# A nanobody against ClpS, mutation by mutation

The target is ClpS from Actinomycetota, an adapter protein of the ATP-dependent Clp protease. The binder is a 113-residue nanobody. All structures and binding effects here are estimates from structure prediction, not measurements.

Target sequence: MQATFAHATAPTLSSAPGTQTPPREITERKQSQEPPWKVILHNDDFTPMEHVVTVLRKVIPRMGVKRAMTIMLEAHTKGKAVVVKCHKELAELYQESLNNEGLISTIEPD

Starting design: DVQLQASGGGSVQAGGSLRLSCVASQNILDFDAMGWYRQVPGSQRERVALIASDVSSYAGSVEGRFTISRDNAKNSIYLQMNNLKPEDSAVYYCRAYTDDSYWGQGTQVTVSS

Computed backbone of the complex, before any changes:
């Protein structure tokens, strides 16, 4: 694998050395410069509260019971709640997954 | 700093299978998600599959043929690629998401007709 790979990198940055050696797209922590997206849960009077909590915990990484209950109650009382803020691609995955489980979810830029 | 090492590429005839592996330098349970991307020369990298928590998604062109999976004990994700087509030929990259994101080195997949 000493092949030179010169490739356009994703929005993240990179570099590499050598005669015709590929630039290594060395990722670093960063890209907090990109605005995150919000995943929003909307009120749904027909979905049991227990199901909402269960689905939030299944779909969203590291979602605790207390936070899931808070989100569910906020959606119920205020019409909607922010579930999480994350990269757009993750927001898309979460929205699709929440919708597949019968919840009403949208995404928008933060 | 997260380091990702992808492997498992190679040459195969159309209809064949390959399994890619990506091992991370830290506990993958700390990531928000991981995924596989691919790139042909002259094009941007395209997302192939994404896995987060207990859910995953796929590009339409690979759905039903590719399966992403995760092994937390080995700090690894995998891409099982079945029924490969010449248009699947690309350099495949592993990506991990935190507040930012990290890319691994690519592994070449070549599918001949």
């Amino acid at each position: 694998m000493q092949a030179t790979f010169a490739h356009a990198t994703a929005p993240t940055l990179s570099s590499a050395p050598g005669t015709q050696t590929p630039p290594r797209e060395i990722t670093e922590r960063k890209q907090s410069q990109e605005p995150p997206w919000k995943v929003i849960l909307h009120n749904d009077d027909f979905t049991p509260m227990e199901h909402v909590v269960t689905v939030l915990r299944k779909v969203i990484p590291r979602m605790g019971v207390k936070r899931a209950m808070t989100i569910m109650l906020e959606a119920h009382t205020k019409g909607k709640a922010v579930v999480v803020k994350c990269h757009k691609e993750l927001a898309e995955l979460y929205q699709e997954s929440l919708n597949n489980e019968g919840l009403i979810s949208t995404i928008e830029p933060d | 700093d997260v380091q990702l090492q992808a492997s498992g590429g190679g040459s195969v005839q159309a209809g064949g299978s390959l399994r890619l592996s990506c091992v991370a330098s830290q506990n993958i349970l700390d990531f928000d998600a991981m995924g596989w991307y691919r790139q042909v020369p002259g094009s941007q990298r395209e997302r192939v599959a994404l896995i987060a928590s207990d859910v995953s998604s796929y590009a339409g062109s690979v759905e039903g043929r590719f399966t992403i999976s995760r092994d937390n004990a080995k700090n690894s994700i995998y891409l099982q690629m079945n029924n490969l087509k010449p248009e699947d030929s690309a350099v495949y990259y592993c990506r991990a998401y935190t507040d930012d994101s990290y890319w691994g080195q690519g592994t070449q997949v070549t599918v001949s007709s």

Numbering runs sequentially along each chain, not by an antibody scheme.

The starting design sits against a target helix carrying E89, L90, L93 and Y94. Binder Y37, R47, R95 and Y97 surround target E89, while binder A33, L50, A52 and V55 pack along the helix. CDR1 holds target R62, CDR2 reaches target K58 and P61, and CDR3 meets target H87 and residues 29–31. Each step modifies the baseline, meaning the best design so far.

## CDR2 and the rim of the site

Step 1. Once L50F is made, the binder is predicted to grip the target more loosely than the baseline does. The CDR2 leucine packs on target E89 and L93, whereas phenylalanine keeps only L93. The pose shifts: binder R47 trades its salt bridges to target E89 and E92 for one to E96, and binder A33 leaves target L90. The rigid ring probably fits poorly against the helix. L50 stays.

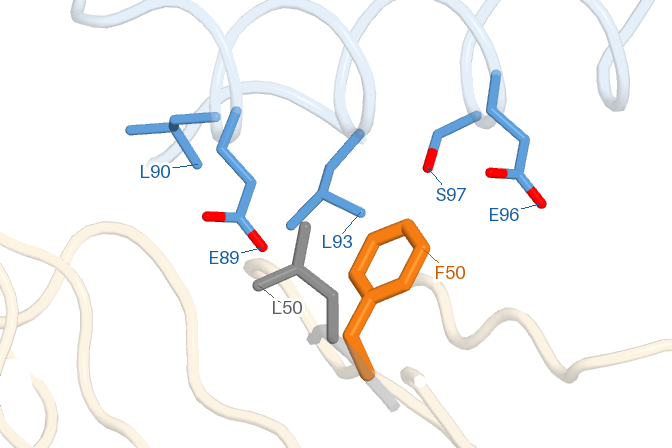
L50F near target E89, L90 and L93, with the old side chain in gray, the new one in orange and target residues in blue. These views use one predicted model apiece and draw its polar contacts as dashes; the discussion ignores those that don't recur across predictions.

Step 2. Under D54W and Y102D, predicted affinity moves downward. In CDR2, D54 only grazes target K58, while tryptophan packs on it and adds a hydrogen bond between the backbones. In CDR3, position 102 swaps packing on target R29 for a salt bridge, and the pose shifts. These contacts look favorable and do not explain the loss. Neither mutation is kept.

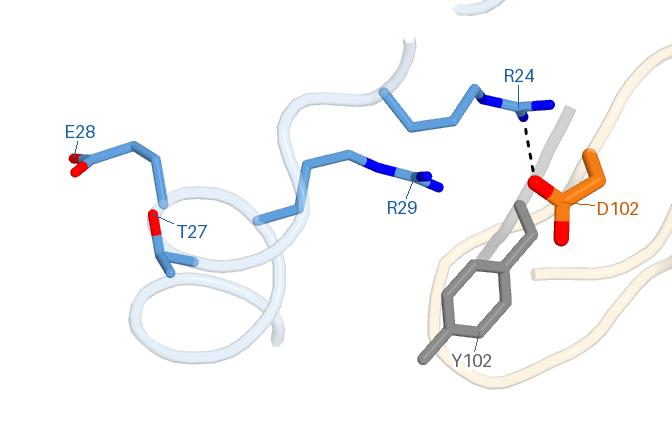
Y102D with target R24, T27, E28 and R29.

Step 3. Put simply, L50R is expected to make the binder stick far less tightly. Leucine's packing on target E89 and L93 gives way to a model with no reliable pose. Arginine might seem suited to the nearby glutamates, but a long, charged side chain is probably a poor cover for hydrophobic L93. The baseline stands.

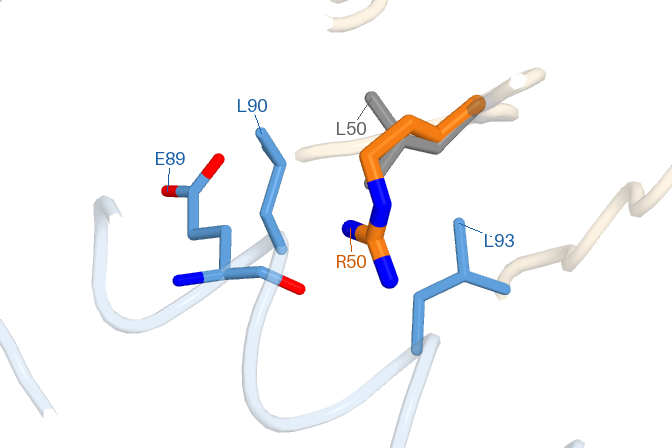
L50R laid onto the baseline pose, beside target E89, L90 and L93.

## Around target Y94, K58 and R62

Step 4. Following A52S and Y97F, the binder is predicted to bind more strongly. Serine keeps alanine's packing on target Y94 and adds a hydrogen bond to it. In CDR3, phenylalanine still packs on target H87 and L90 but lacks the hydroxyl that bonds to E89. As the pose shifts, binder Y37 gains packing on target E89 and binder D100 loses its packing on target R29. This step alone cannot divide the credit, and both mutations enter the baseline.

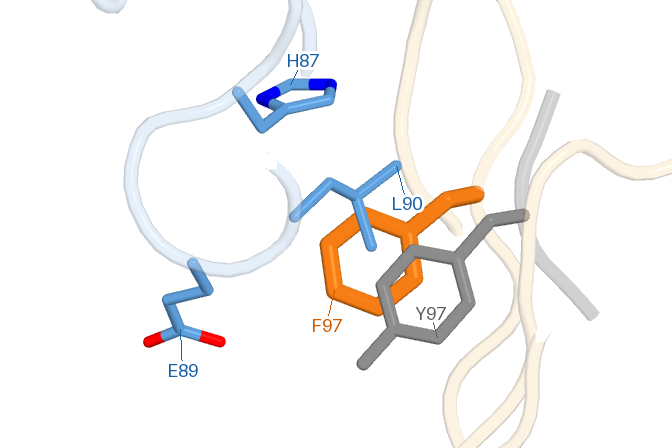
Y97F with target H87, E89 and L90.

Step 5. Once D54E is made, the modelled grip is tighter than the baseline's. Aspartate by now packs on target K58. Glutamate keeps that packing and, in a shifted pose, adds a backbone-to-backbone hydrogen bond. The extra methylene may let the loop settle better while keeping an acid near the lysine, though no salt bridge appears. W54 makes the same bond in step 2, so the bond alone does not guarantee a gain. E54 is carried forward.

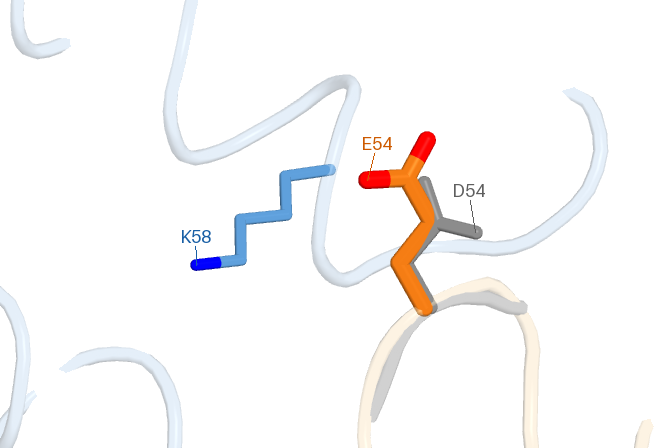
D54E beside target K58, with the old binder laid onto the new pose.

Step 6. Under S52A, computed affinity falls. Serine both bonds to and packs on target Y94, while alanine only brushes L93 and Y94. Binder D32 also loses a backbone hydrogen bond to target Y94, and new contacts from binder R47 and D100 do not compensate. This reversal isolates position 52 and suggests that its hydroxyl contributes to the gain in step 4. S52 stays.

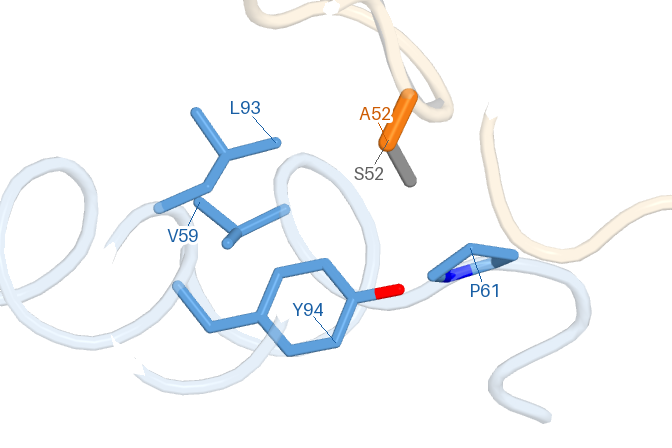
S52A with target V59, P61, L93 and Y94.

Step 7. Put simply, D32G with D100I is predicted to make the binder stick much less tightly. No dependable pose emerges. In the baseline, CDR1's D32 forms a salt bridge with target R62 and a backbone hydrogen bond to Y94, while CDR3's D100 has no stable contact. Glycine removes the charge and may loosen the loop, making it the likelier cause, but the mutations are not separated. Both are dropped.

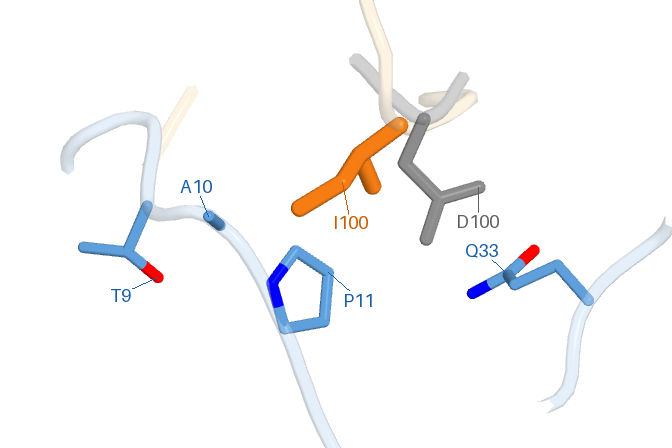
D100I laid onto the baseline pose, with target T9, A10, P11 and Q33.

## Along the target helix

Step 8. Following A33G, the binder is expected to bind more strongly. The CDR1 alanine packs on target L90, which glycine hardly reaches. The pose shifts, and binder F97 gains packing on target E89. Removing a methyl group may give the helix room to settle against neighboring binder residues. G33 joins the baseline.

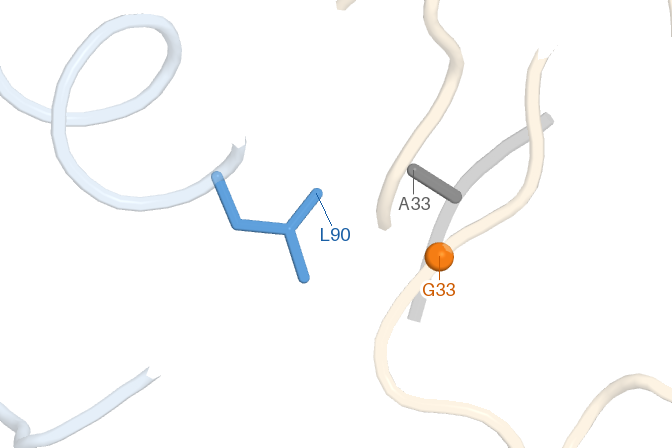
A33G beside target L90.

Step 9. Once L50R and S57E are made, the predicted grip is far looser than the baseline's. R50 packs on target E89, bonds to its backbone and forms a salt bridge with E92, but gives up leucine's packing on L93. Binder position 57, previously just brushing target L93 and E96, now puts a negative charge near E96.

In the shifted pose, binder R47 loses its bridge to target E92, and binder S52 and S53 lose their packing on target Y94 and P61. The new salt bridge thus seems only to replace an existing one, and charge repulsion may add to the cost. Neither mutation is kept.

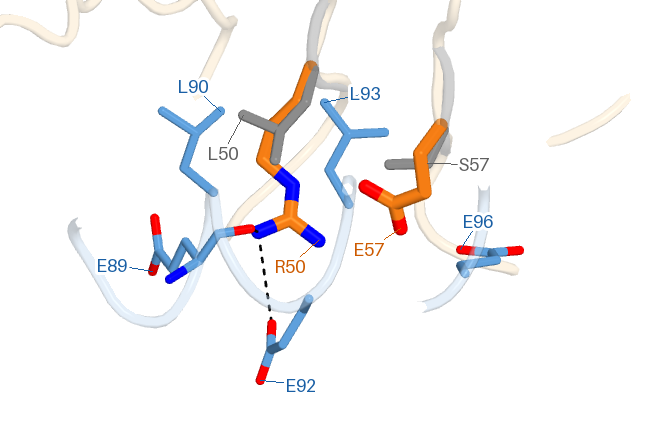
L50R and S57E near target E89, E92, L93 and E96, with the old binder laid onto the new pose.

## The edge from target R57 to R62

Step 10. Under D30E and Y102H, predicted affinity hardly moves. CDR1 position 30 goes from a glancing contact with target R62 to a backbone hydrogen bond, and the pose shifts. Position 102 has no lasting target contact as either tyrosine or histidine. Both sites appear peripheral, and the baseline is unchanged.

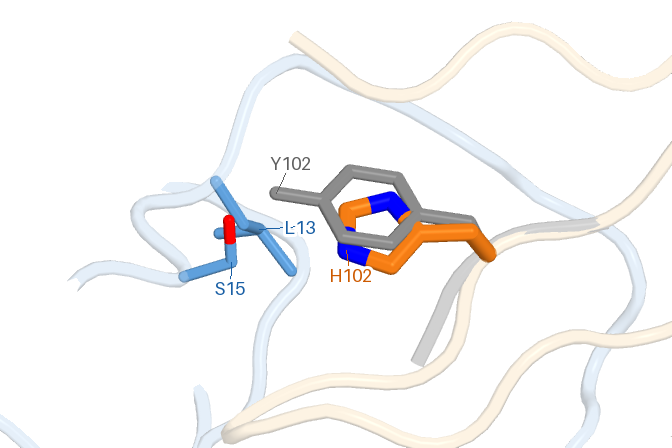
Y102H with target L13 and S15, with the old binder laid onto the new pose.

Step 11. Put simply, S53K makes the binder stick less tightly in the model. The CDR2 serine bonds to the backbone of target K58 and packs on P61. Lysine bonds to the backbone of target R57 instead and packs on K58 and P61. The pose shifts, and binder E54 loses its backbone bond to K58. A long, positive side chain probably sits badly on this already basic edge. S53 stays.

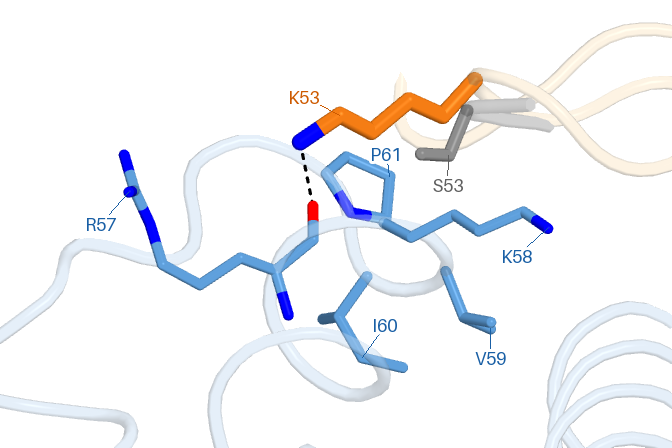
S53K along target R57 to P61, with the old binder laid onto the new pose.

Step 12. Following D30S, the binder is predicted to bind about as strongly as before. Although the pose shifts, both side chains only skim target R62. The charge at position 30 therefore seems dispensable. The baseline keeps D30.

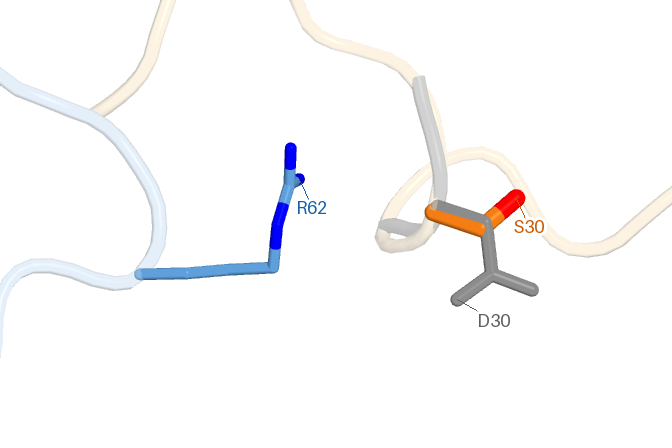
D30S beside target R62, with the old binder laid onto the new pose.

## CDR3 and the patch at target H87 and E89

Step 13. Once S57V and R95S are made, the binder is expected to grip far more loosely than the baseline does. Valine turns a faint contact with target L93 and E96 into packing. Serine, however, loses R95's salt bridge to target E89 and its hydrogen bond to H87.

The pose shifts and some contacts form along the helix, but binder L29, F31 and D32 lose their backbone bonds to target R62 and Y94. Losing the arginine anchor is the more plausible cause, though it is not tested alone. Both mutations are discarded.

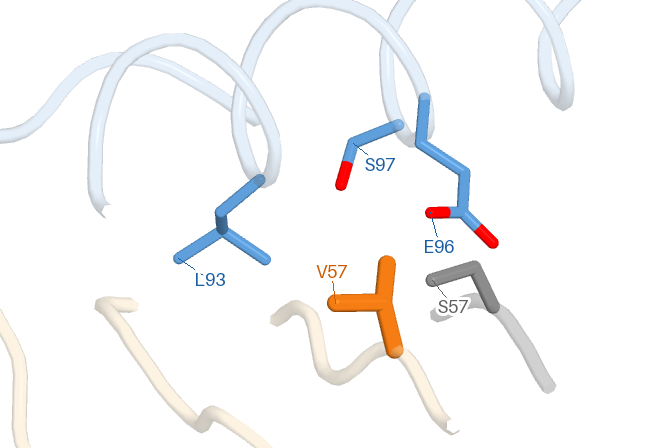
S57V with target L93, E96 and S97.

Step 14. Under L50H and F97I, computed affinity drops sharply. The model finds no convincing pose. In the baseline, L50 covers target E89 and L93, and F97 lies across target H87, E89 and L90. Histidine is more polar than leucine, and isoleucine lacks a flat aromatic face, so either could spoil the fit. The baseline stands.

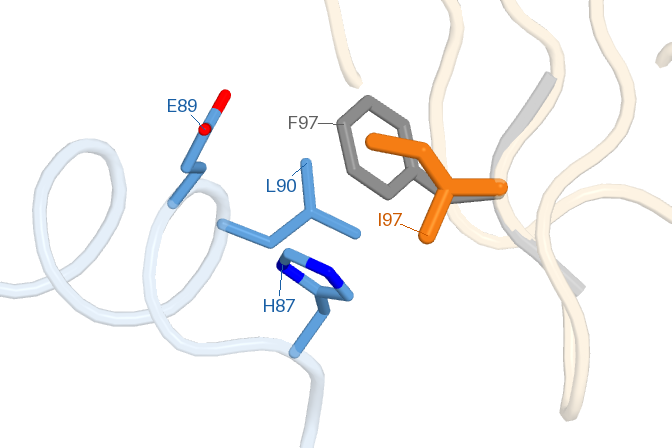
F97I laid onto the baseline pose, with target H87, E89 and L90.

Step 15. Put simply, G33E with F97M is predicted to make the binder stick far less tightly. Again the pose is unresolved. Glutamate puts bulk and charge where glycine just skirts hydrophobic target L90, and flexible methionine replaces the ring on target H87, E89 and L90. Crowding and lost packing are both plausible causes. Neither mutation is kept.

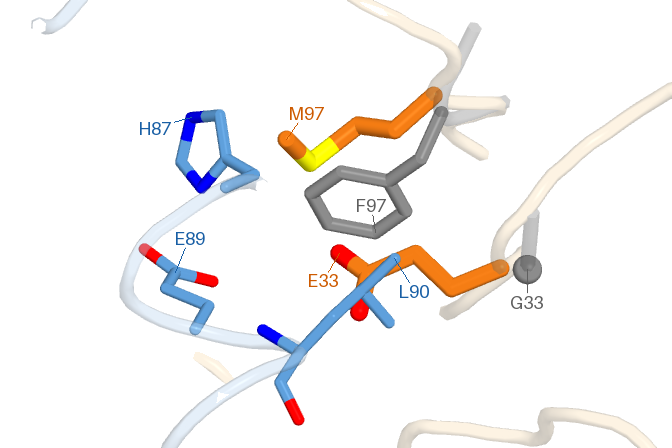
G33E and F97M laid onto the baseline pose, with target H87, E89 and L90.

Step 16. Following D99S, modelled binding is about as strong as before. The CDR3 aspartate has only a marginal contact with target Q33, and serine makes no consistent one. The pose shifts and binder D100 packs on target K30, with no clear benefit. The baseline keeps D99.

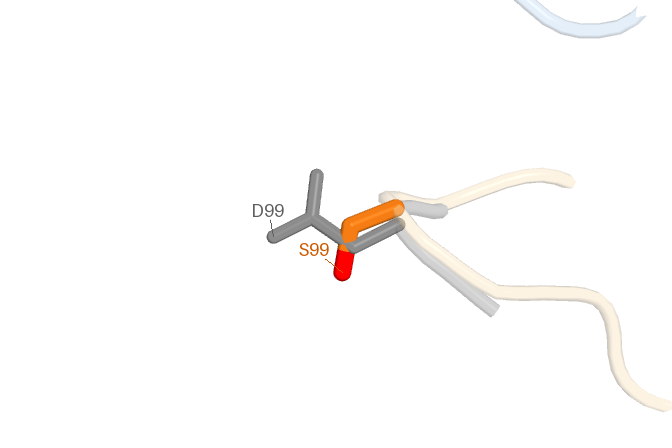
D99S, with the old binder laid onto the new pose and no target residue close enough to draw.

## What the target favors

The best design is the baseline from step 8, carrying A33G, A52S, D54E and Y97F. Its interface is confidently modelled, and it is predicted to bind far more strongly than the start.

Final design: DVQLQASGGGSVQAGGSLRLSCVASQNILDFDGMGWYRQVPGSQRERVALISSEVSSYAGSVEGRFTISRDNAKNSIYLQMNNLKPEDSAVYYCRAFTDDSYWGQGTQVTVSS

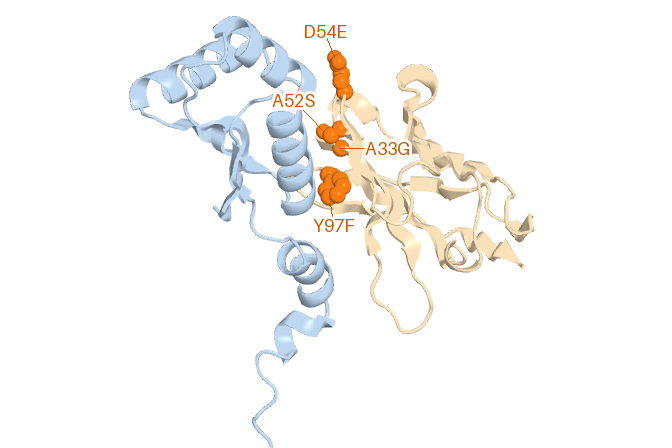
The final complex, with the target in pale blue, the binder in pale orange and side chains that differ from the start as orange spheres.

The predictions favor a close hydrophobic fit on the target helix: binder L50 and V55 over target L93, an aromatic residue at 97 over target H87 and L90, and glycine at 33. Polar contacts surround this core. Binder Y37, R47 and R95 hold target E89, with R47 also reaching E92, and binder D32 pairs with target R62. In CDR2, small hydroxyl side chains at 52 and 53 suit target Y94 and the K58 backbone, with glutamate preferred to aspartate at 54.

Binder positions 30 and 99 appear tolerant of the polar swaps tried. The predictions argue against a ring or a positive charge at 50, and against lysine at 53. More tentatively, since the evidence comes from paired mutations, they disfavor removing D32 or R95, losing the ring at 97, and placing an acid at 33 or 57.